# Tuning a minibinder against mitochondrial fission process protein 1

The target was mitochondrial fission process protein 1 from the ciliate Stentor coeruleus, possibly just one domain of it. The site was a helical surface mixing aromatic, aliphatic and polar side chains, and a 65-residue minibinder lay against it using mainly its second helix.

Target sequence: MSKDKLKISDLPPLEEIMQRQLKRQVALAQNEPDPAEVVKGRMSMVFSFLFQNFNLMEKKDKYLMKSTARQVAQYGFLSIISPIYLNIKLGKIAFGRIFDLPKSWRFGIRTTIYAVPLLLHWKYTSDVYNHITYYLADKYMERVQLFMKFNDPKIMNPYIEIEENEENEDSDAL

Starting binder: LRRRLQAAFQRAMYLISKIIERFQRRLAEADDDDDDERRRRLRFIISILQYIYKFLFFLYFYIFN

Computed backbone of the complex, before any changes:
């Protein structure tokens, strides 16, 4: 069993992450007019750094990003192809006069077939993006600050040596 | 070719993020307007651009990592 296979479902709820960050921000600066905006801005900056320095992250977090990206891309592909296929099939049915409907109803049905998969993919992609970005930003916030000061990869990933030893052990077993 | 595609993706994501900022600025300026329809249009446009950015972000990781 691989302990390195982290999934979105294994993450803390997004609400819990944001509440922890909001409490921390209020404790630091009690008179801020909008502490949630400050928190979101800081987390966005931390995630931008992680995006540019993806290789510095833990193996689990790299896997999480890659597997999530694959799922979003695959669902995106399906959300485009499925409506095209259904529209072709409905066109054949309409020639058989199964749908003797007004023009506005036929337009509405076609629009729905194209819109629903895209709306579902929109919701999925947005929910997953927000969850993973805030999780990683929260996890790495202090690490990024220290890394900018000391430039030591062990700050970003304390498990580098353990991860390297696991790779070497797998190689040596051959 | 791989580097050119990777740079093109990063440039596209950067441009979309800048366009989002521009529209968010317009939305903040429109807060003083009495035109709710303009604010709704701006929010909808921003939402679409954010979706495109998020999808490109995940496509980038899927293709290049």
């Amino acid at each position: 069993m691989s302990k390195d296979k982290l999934k979105i479902s294994d993450l803390p709820p997004l609400e819990e992450i944001m509440q922890r960050q909001l409490k921390r921000q209020v404790a630091l600066a009690q008179n801020e007019p909008d502490p949630a905006e400050v928190v979101k801005g800081r987390m966005s900056m931390v995630f931008s750094f992680l995006f540019q320095n993806f290789n510095l992250m833990e193996k689990k977090d790299k896997y999480l990003m890659k597997s999530t990206a694959r799922q979003v891309a695959q669902y995106g592909f399906l959300s485009i192809i499925s409506p095209i296929y259904l529209n072709i099939k409905l066109g054949k049915i309409a020639f058989g006069r199964i749908f003797d409907l007004p023009k506005s109803w036929r337009f509405g049905i076609r629009t729905t077939i194209y819109a629903v998969p895209l709306l579902l993919h929109w919701k999925y992609t947005s929910d997953v993006y927000n969850h993973i970005t805030y999780y990683l930003a929260d996890k790495y916030m202090e690490r990024v600050q220290l890394f900018m000061k000391f430039n030591d990869p062990k700050i970003m990933n304390p498990y580098i040596e353990i991860e390297e030893n696991e790779e070497n052990e797998d190689s040596d077993a051959l | 070719l791989r580097r050119r595609l990777q740079a093109a993706f990063q440039r596209a994501m950067y441009l979309i993020s800048k366009i989002i900022e521009r529209f968010q600025r317009r939305l903040a300026e429109a807060d003083d307007d009495d035109d709710d329809e303009r604010r709704r249009r701006l929010r909808f446009i921003i939402s679409i651009l954010q979706y495109i950015y998020k999808f490109l972000f995940f496509l980038y990781f899927y293709i290049f990592n």

Every structure and binding effect here was computed, and none was measured. Each trial mutated the best design so far, called the reference, and was compared with it.

## Trial 1: positions 48 and 61

With I to F at position 48 and F to I at position 61, the binder's hold on the target was predicted to strengthen. F48 kept the contact with target W122, which binder F44 now joined as S47 fell away. I61 stayed on target F51 and M65 but traded F54 for A69. Aromatic packing around W122 may have helped, though neither mutation was tested alone. Both entered the reference.

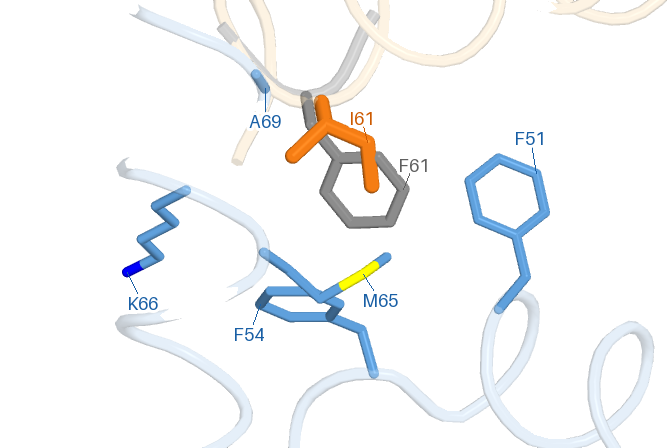
F to I at position 61 near target F51, F54, M65 and A69, with the old side chain gray, the new one orange and target residues blue. Throughout, dashed lines are the polar contacts of just the one model drawn; some don't hold up in repeat predictions, and the text doesn't count them.

## Trial 2: positions 48 and 58

Changing F to K at position 48 and F to L at position 58 produced far looser predicted binding. The binder no longer settled into a reliable position. F48 had rested on target W122, while F58 had sat among T68, A69, V72, T125, V128 and Y129. Adding a charge at one greasy contact while shrinking another probably cost too much.

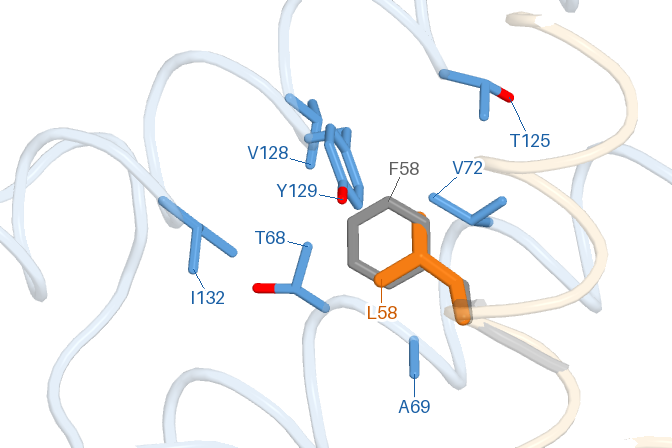
F to L at position 58, with target T68, A69, V72, T125, V128 and Y129.

## Trial 3: positions 44, 58 and 59

With F to M at position 44, F to L at 58 and L to I at 59, modelled recognition was poorer. M44 only grazed target W122, I59 let go of A73, and L58 lost T68, T125 and V128. All the new residues were hydrophobic, so shape and reach seemed to matter as well.

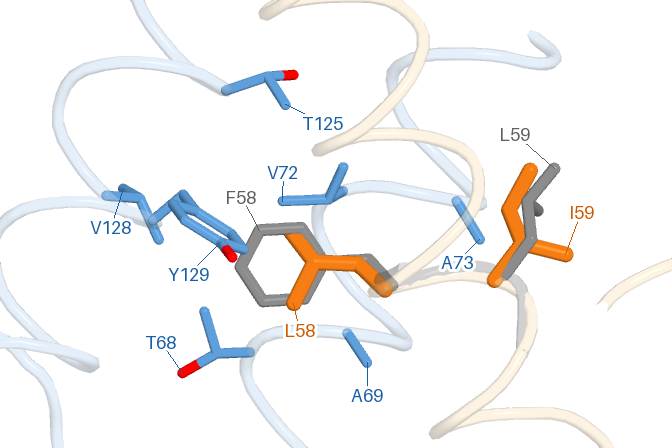
F to L at position 58 and L to I at 59, with target A69, V72, A73 and Y129.

## Trial 4: positions 44, 57 and 58

For F to E at position 44, F to D at 57 and F to L at 58, the computed verdict was destabilizing. E44 hardly reached target W122. D57 hydrogen-bonded to Y129 but gave up F47 and M65, and L58 again filled less of its pocket. The new polar contact apparently could not offset the lost packing.

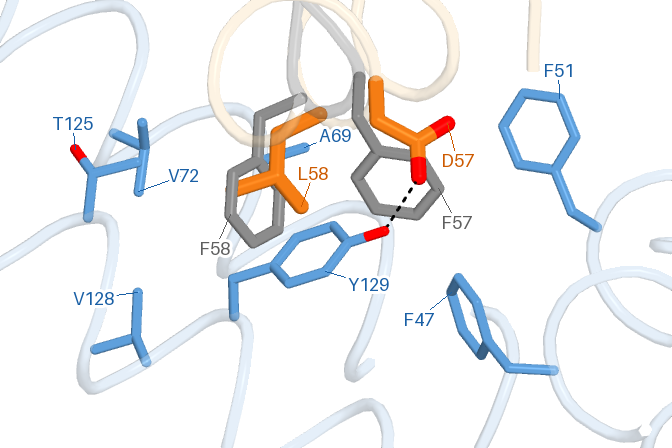
F to D at position 57 and F to L at 58, with target F47, F51, V72 and Y129.

## Trial 5: positions 48 and 58

When F to D at position 48 and F to W at position 58 were applied, binding was expected to weaken. W58 reached target M65 and I132 but lost T125. D48, a short acid poorly suited to an indole face, made no lasting contact, and binder F44 also left target W122. Either mutation could have been responsible.

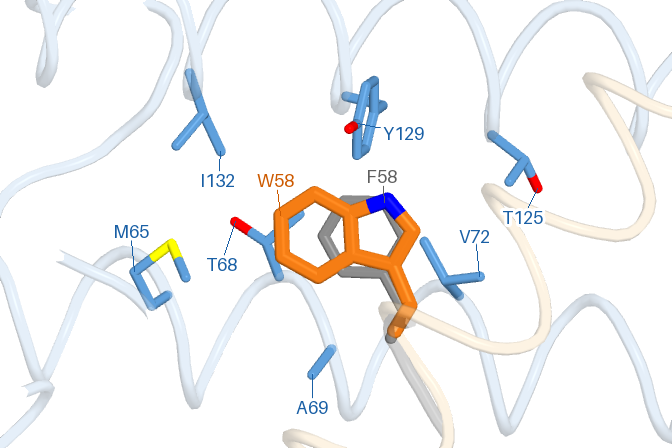
F to W at position 58, with target M65, V72, T125, Y129 and I132.

## Trial 6: positions 48, 54 and 58

Together, F to Y at position 48, K to R at 54 and F to S at 58 gave looser predicted binding. Y48 stayed on target W122, and R54 exchanged S126 for a hydrogen bond to N130. S58 hydrogen-bonded to Y129 but left T68, T125 and V128. Serine was probably too small for this pocket, and neighboring binder residues lost packing too.

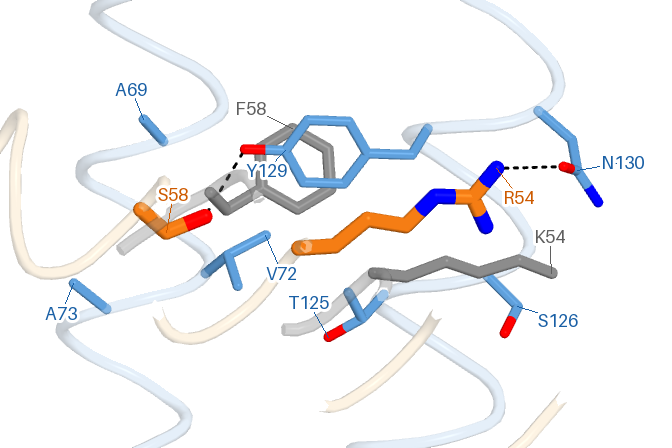
K to R at position 54 and F to S at 58, with target A69, V72, Y129 and N130.

## Trial 7: positions 54 and 65

In the variant with K to H at position 54 and N to Q at position 65, predicted recognition was essentially intact. H54 dropped target S126 but kept Y129. Q65, like the asparagine, touched target F54 and hydrogen-bonded to K66 through the backbone, an interaction that needs no particular side chain. The reference stayed unchanged.

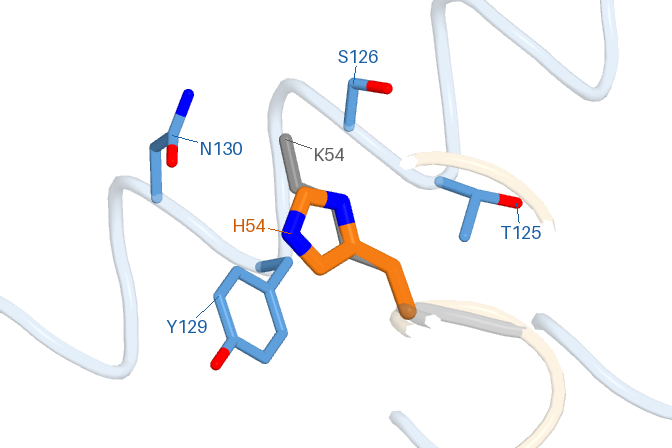
K to H at position 54, with target S126, Y129 and N130.

## Trial 8: positions 57 and 61

The computed verdict on F to H at position 57 with I to L at position 61 was roughly neutral. H57 kept target F51 and Y129 while losing F47 and M65, and L61 added target F54. Either the changes balanced, or position 57 did not need a large hydrophobic ring. Neither was kept.

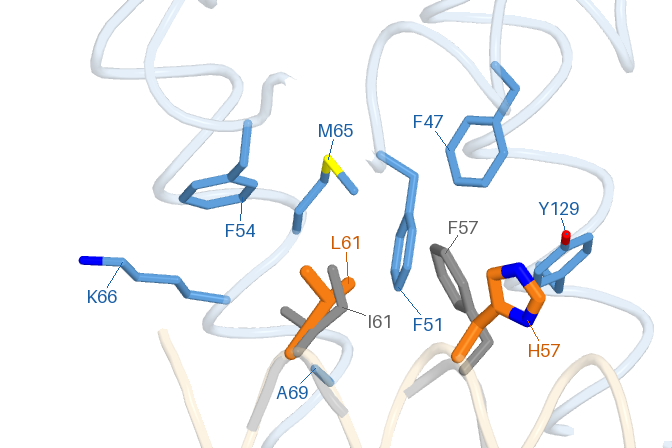
F to H at position 57 and I to L at 61, with target F47, F51, F54, M65 and Y129.

## Trial 9: positions 51, 53 and 62

With Y to E at position 51, Y to D at 53 and Y to L at 62, binding was predicted to weaken sharply. Binder Y51 had lain against target L118, H121, W122 and T125, hydrogen-bonding to H121. E51 bonded to W122 and S126 but abandoned the rest. L62 only skimmed the A69, R70 and A73 patch its tyrosine had covered, while position 53 stayed marginal. Lost aromatic packing was the likely cost.

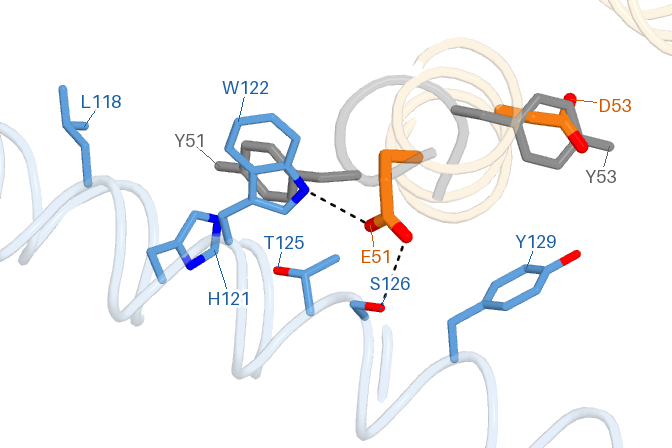
Y to E at position 51 and Y to D at 53, with target H121, W122, S126 and Y129.

## Trial 10: positions 51 and 55

Swapping Y to T at position 51 and F to Y at position 55 loosened modelled binding. T51 reached only target W122. Y55 moved away from V72 and G76 to pack on H121, W122 and T125 and hydrogen-bond to H121. It thus took over some of binder Y51's role, seemingly at the expense of its own.

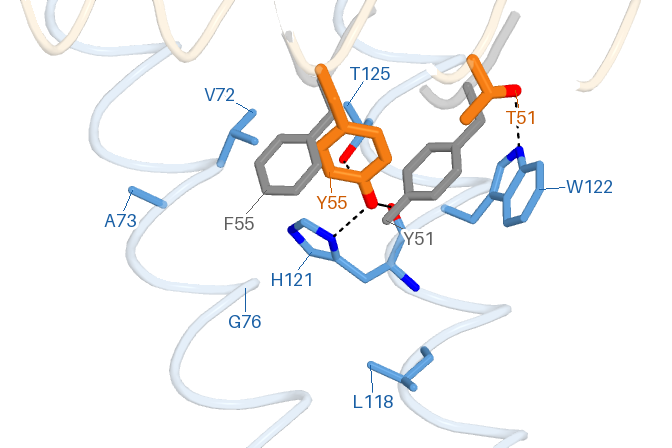
Y to T at position 51 and F to Y at 55, with target V72, G76, H121, W122 and T125.

## Trial 11: positions 51 and 55

With Y to T at position 51 and F to Q at position 55, predicted recognition was poorer. T51 again touched only target W122, while Q55 hydrogen-bonded to H121 and T125 but left V72 and G76. Binder F44 and L59 also lost their contacts. Extra hydrogen bonds looked like a poor substitute for the two rings.

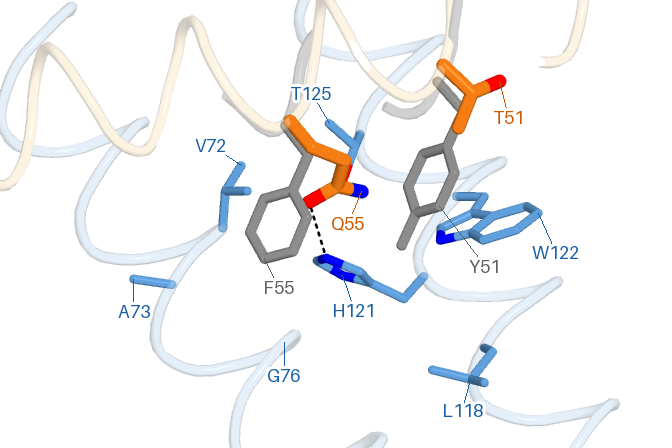
Y to T at position 51 and F to Q at 55, with target V72, H121, W122 and T125.

## Trial 12: positions 57 and 62

For F to Q at position 57 with Y to E at position 62, the computed verdict was stabilizing. Q57 released target F47 and M65 but kept F51 and Y129, gaining a hydrogen bond to the latter. E62 lost A73 and formed a salt bridge with R70. Each now had a suitable polar partner, though their contributions could not be separated. Both joined the reference.

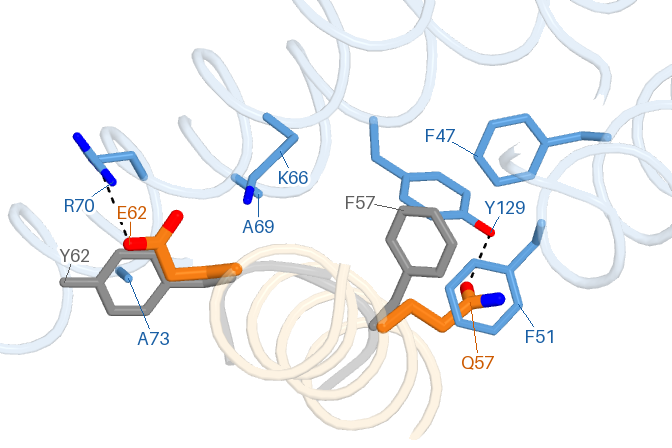
F to Q at position 57 and Y to E at 62, with target F51, A69, R70 and Y129.

## Trial 13: positions 3 and 65

When R to E at position 3 and N to Q at position 65 were applied, binding was expected to stay about the same. Position 3, in the first helix, had no stable target contact with either charge. Q65 preserved the contacts with target F54 and K66. Neither mutation was carried forward.

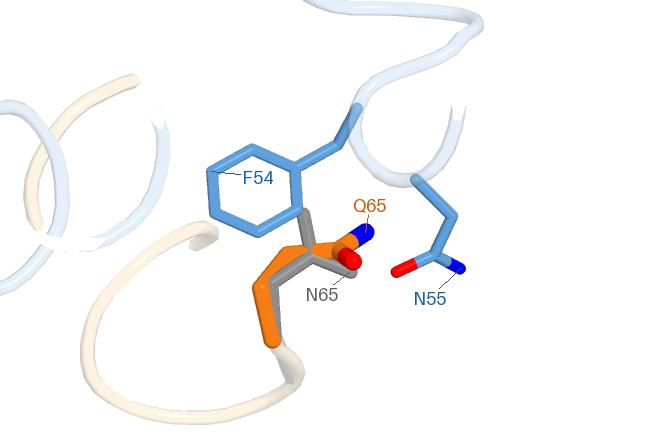
N to Q at position 65, with target F54 and N55.

## Trial 14: positions 47, 50 and 62

Combining S to G at position 47, Q to E at 50 and E to A at 62 produced roughly equivalent predicted binding, leaving the reference in place. Positions 47 and 50 had little or no target contact before or after. A62 still touched target A69 and R70 but could not form the salt bridge, which suggested that the bridge was dispensable.

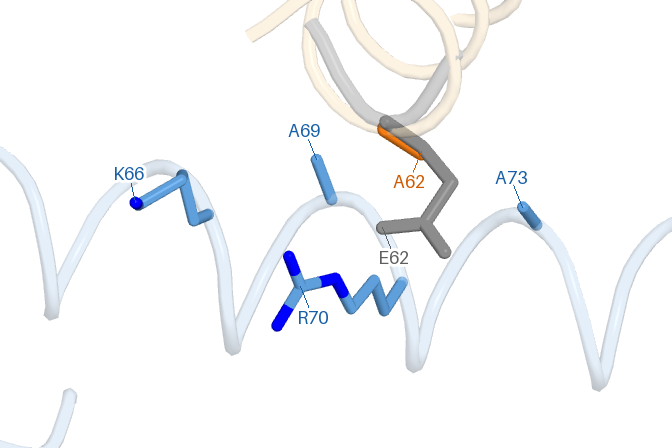
E to A at position 62, with target K66, A69, R70 and A73.

## Trial 15: positions 51 and 65

With Y to S at position 51 and N to Q at position 65, modelled recognition was far poorer. S51 hydrogen-bonded to target W122 but lost L118, H121 and T125. Q65 kept its usual contacts and had appeared harmless in trials 7 and 13, so the loss of binder Y51 was very likely responsible. Serine retained a hydroxyl but had no ring to span the patch.

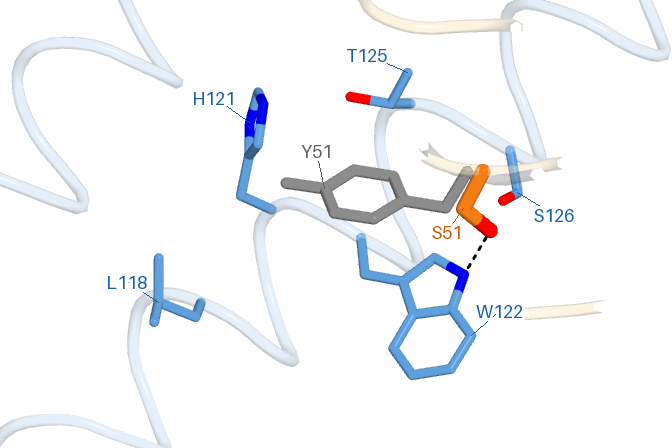
Y to S at position 51, with target L118, H121, W122 and T125.

## Trial 16: positions 58 and 60

The computed verdict on F to W at position 58 with Y to S at position 60 was strongly destabilizing. W58 gained target M65 and I132 but lost T125 and V128, so the larger ring may have fitted poorly. S60 still touched target F51, with much less surface to offer than tyrosine. The contacts alone did not explain the size of the drop.

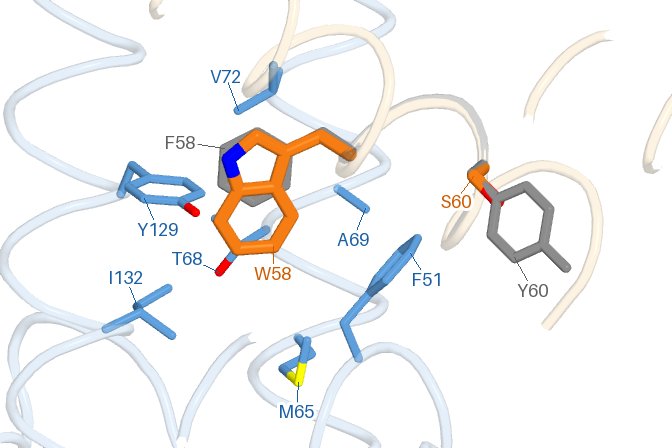
F to W at position 58 and Y to S at 60, with target F51, M65, Y129 and I132.

## Trial 17: positions 58 and 61

With F to P at position 58 and I to V at position 61, binding was predicted to weaken greatly, and no dependable docked arrangement emerged. Proline removed the ring from the pocket around target V72 and Y129 and probably disrupted the binder's helix. Valine shortened a side chain that had reached target F51, M65, K66 and A69.

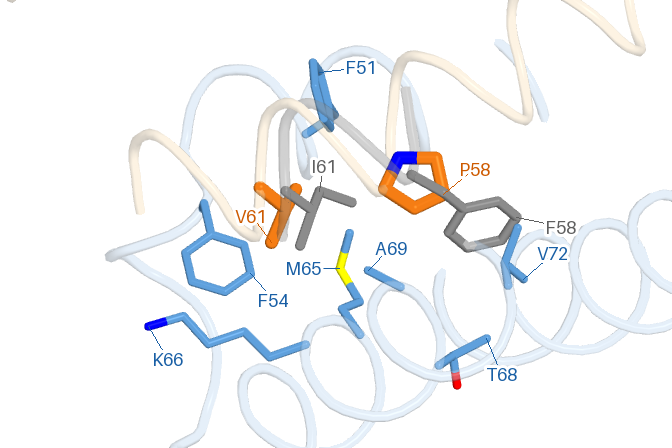
F to P at position 58 and I to V at 61, with target F51, M65, A69 and V72.

## Trial 18: positions 54 and 62

Pairing K to H at position 54 with E to A at position 62 gave about the same predicted binding. H54 packed on target Y129 as lysine had, and A62 again gave up the R70 salt bridge at no evident cost. The reference was retained.

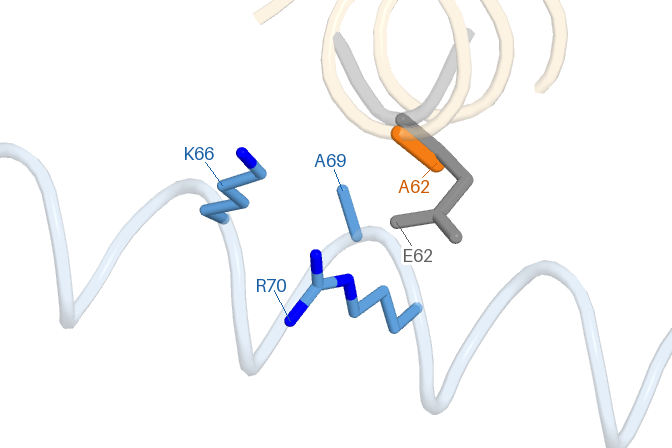
E to A at position 62, with target K66, A69 and R70.

## Trial 19: positions 1, 54 and 65

With L to S at position 1, K to H at 54 and N to H at 65, predicted recognition was better. S1, like the leucine, made no lasting target contact. H54 stayed on target Y129, and H65 kept target F54 and the backbone bond to K66. The histidine ring may suit target F54, but the unchanged contacts did not explain the gain. All three mutations were kept.

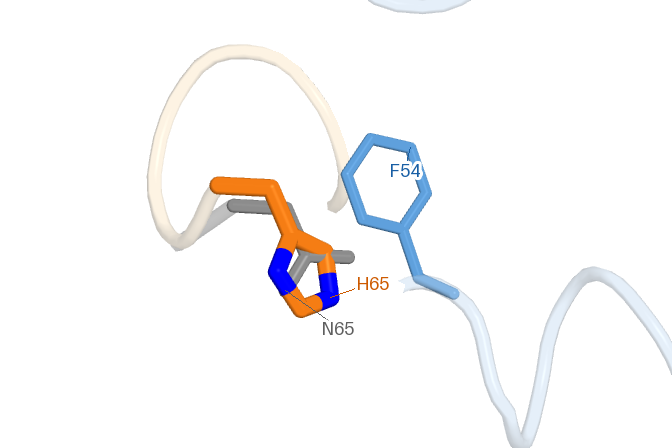
N to H at position 65, with target F54.

## The final design

Trial 19 gave the best design overall, combining its mutations with those of trials 1 and 12. It had a confidently modelled interface and was predicted to bind far better than the starting design.

Final binder: SRRRLQAAFQRAMYLISKIIERFQRRLAEADDDDDDERRRRLRFIISFLQYIYHFLQFLYIEIFH

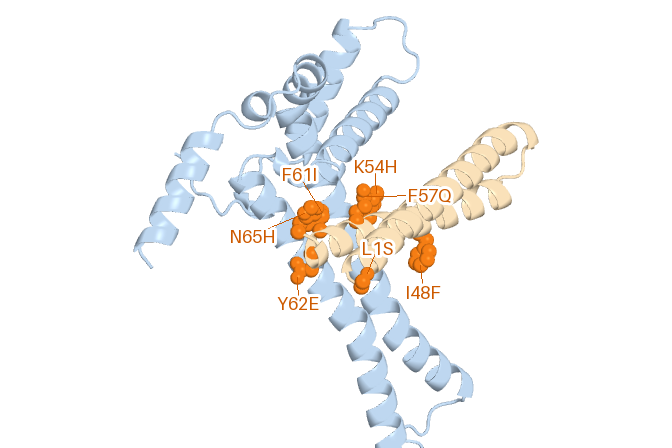
The final complex, with the target pale blue, the binder pale orange and side chains that differ from the start as orange spheres.

## What this target wants

The predictions favored an aromatic core on the binder's second helix. Y51 spanned target L118, H121, W122 and T125 and hydrogen-bonded to H121, while F58 filled the pocket between T68, A69, V72, T125, V128 and Y129. Every variant that replaced either one fared worse, although each also carried other mutations.

Around that core, the favored designs had F44 and F48 on target W122, F55 on V72 and H121, and L59 on A73. Binder Y60 and I61 covered target F51, with leucine also apparently acceptable at 61.

The edges allowed more polarity. Lysine or histidine at 54 and glutamine at 57 suited target Y129. Position 62 accepted glutamate or alanine beside target R70, and position 65 accepted asparagine, glutamine or histidine beside target F54.

The predictions argued against charges at binder positions 44 and 48, small or acidic residues at 51, and leucine, tryptophan, serine or proline at 58. Above all, they disfavored trading the core's aromatic packing for extra hydrogen bonds.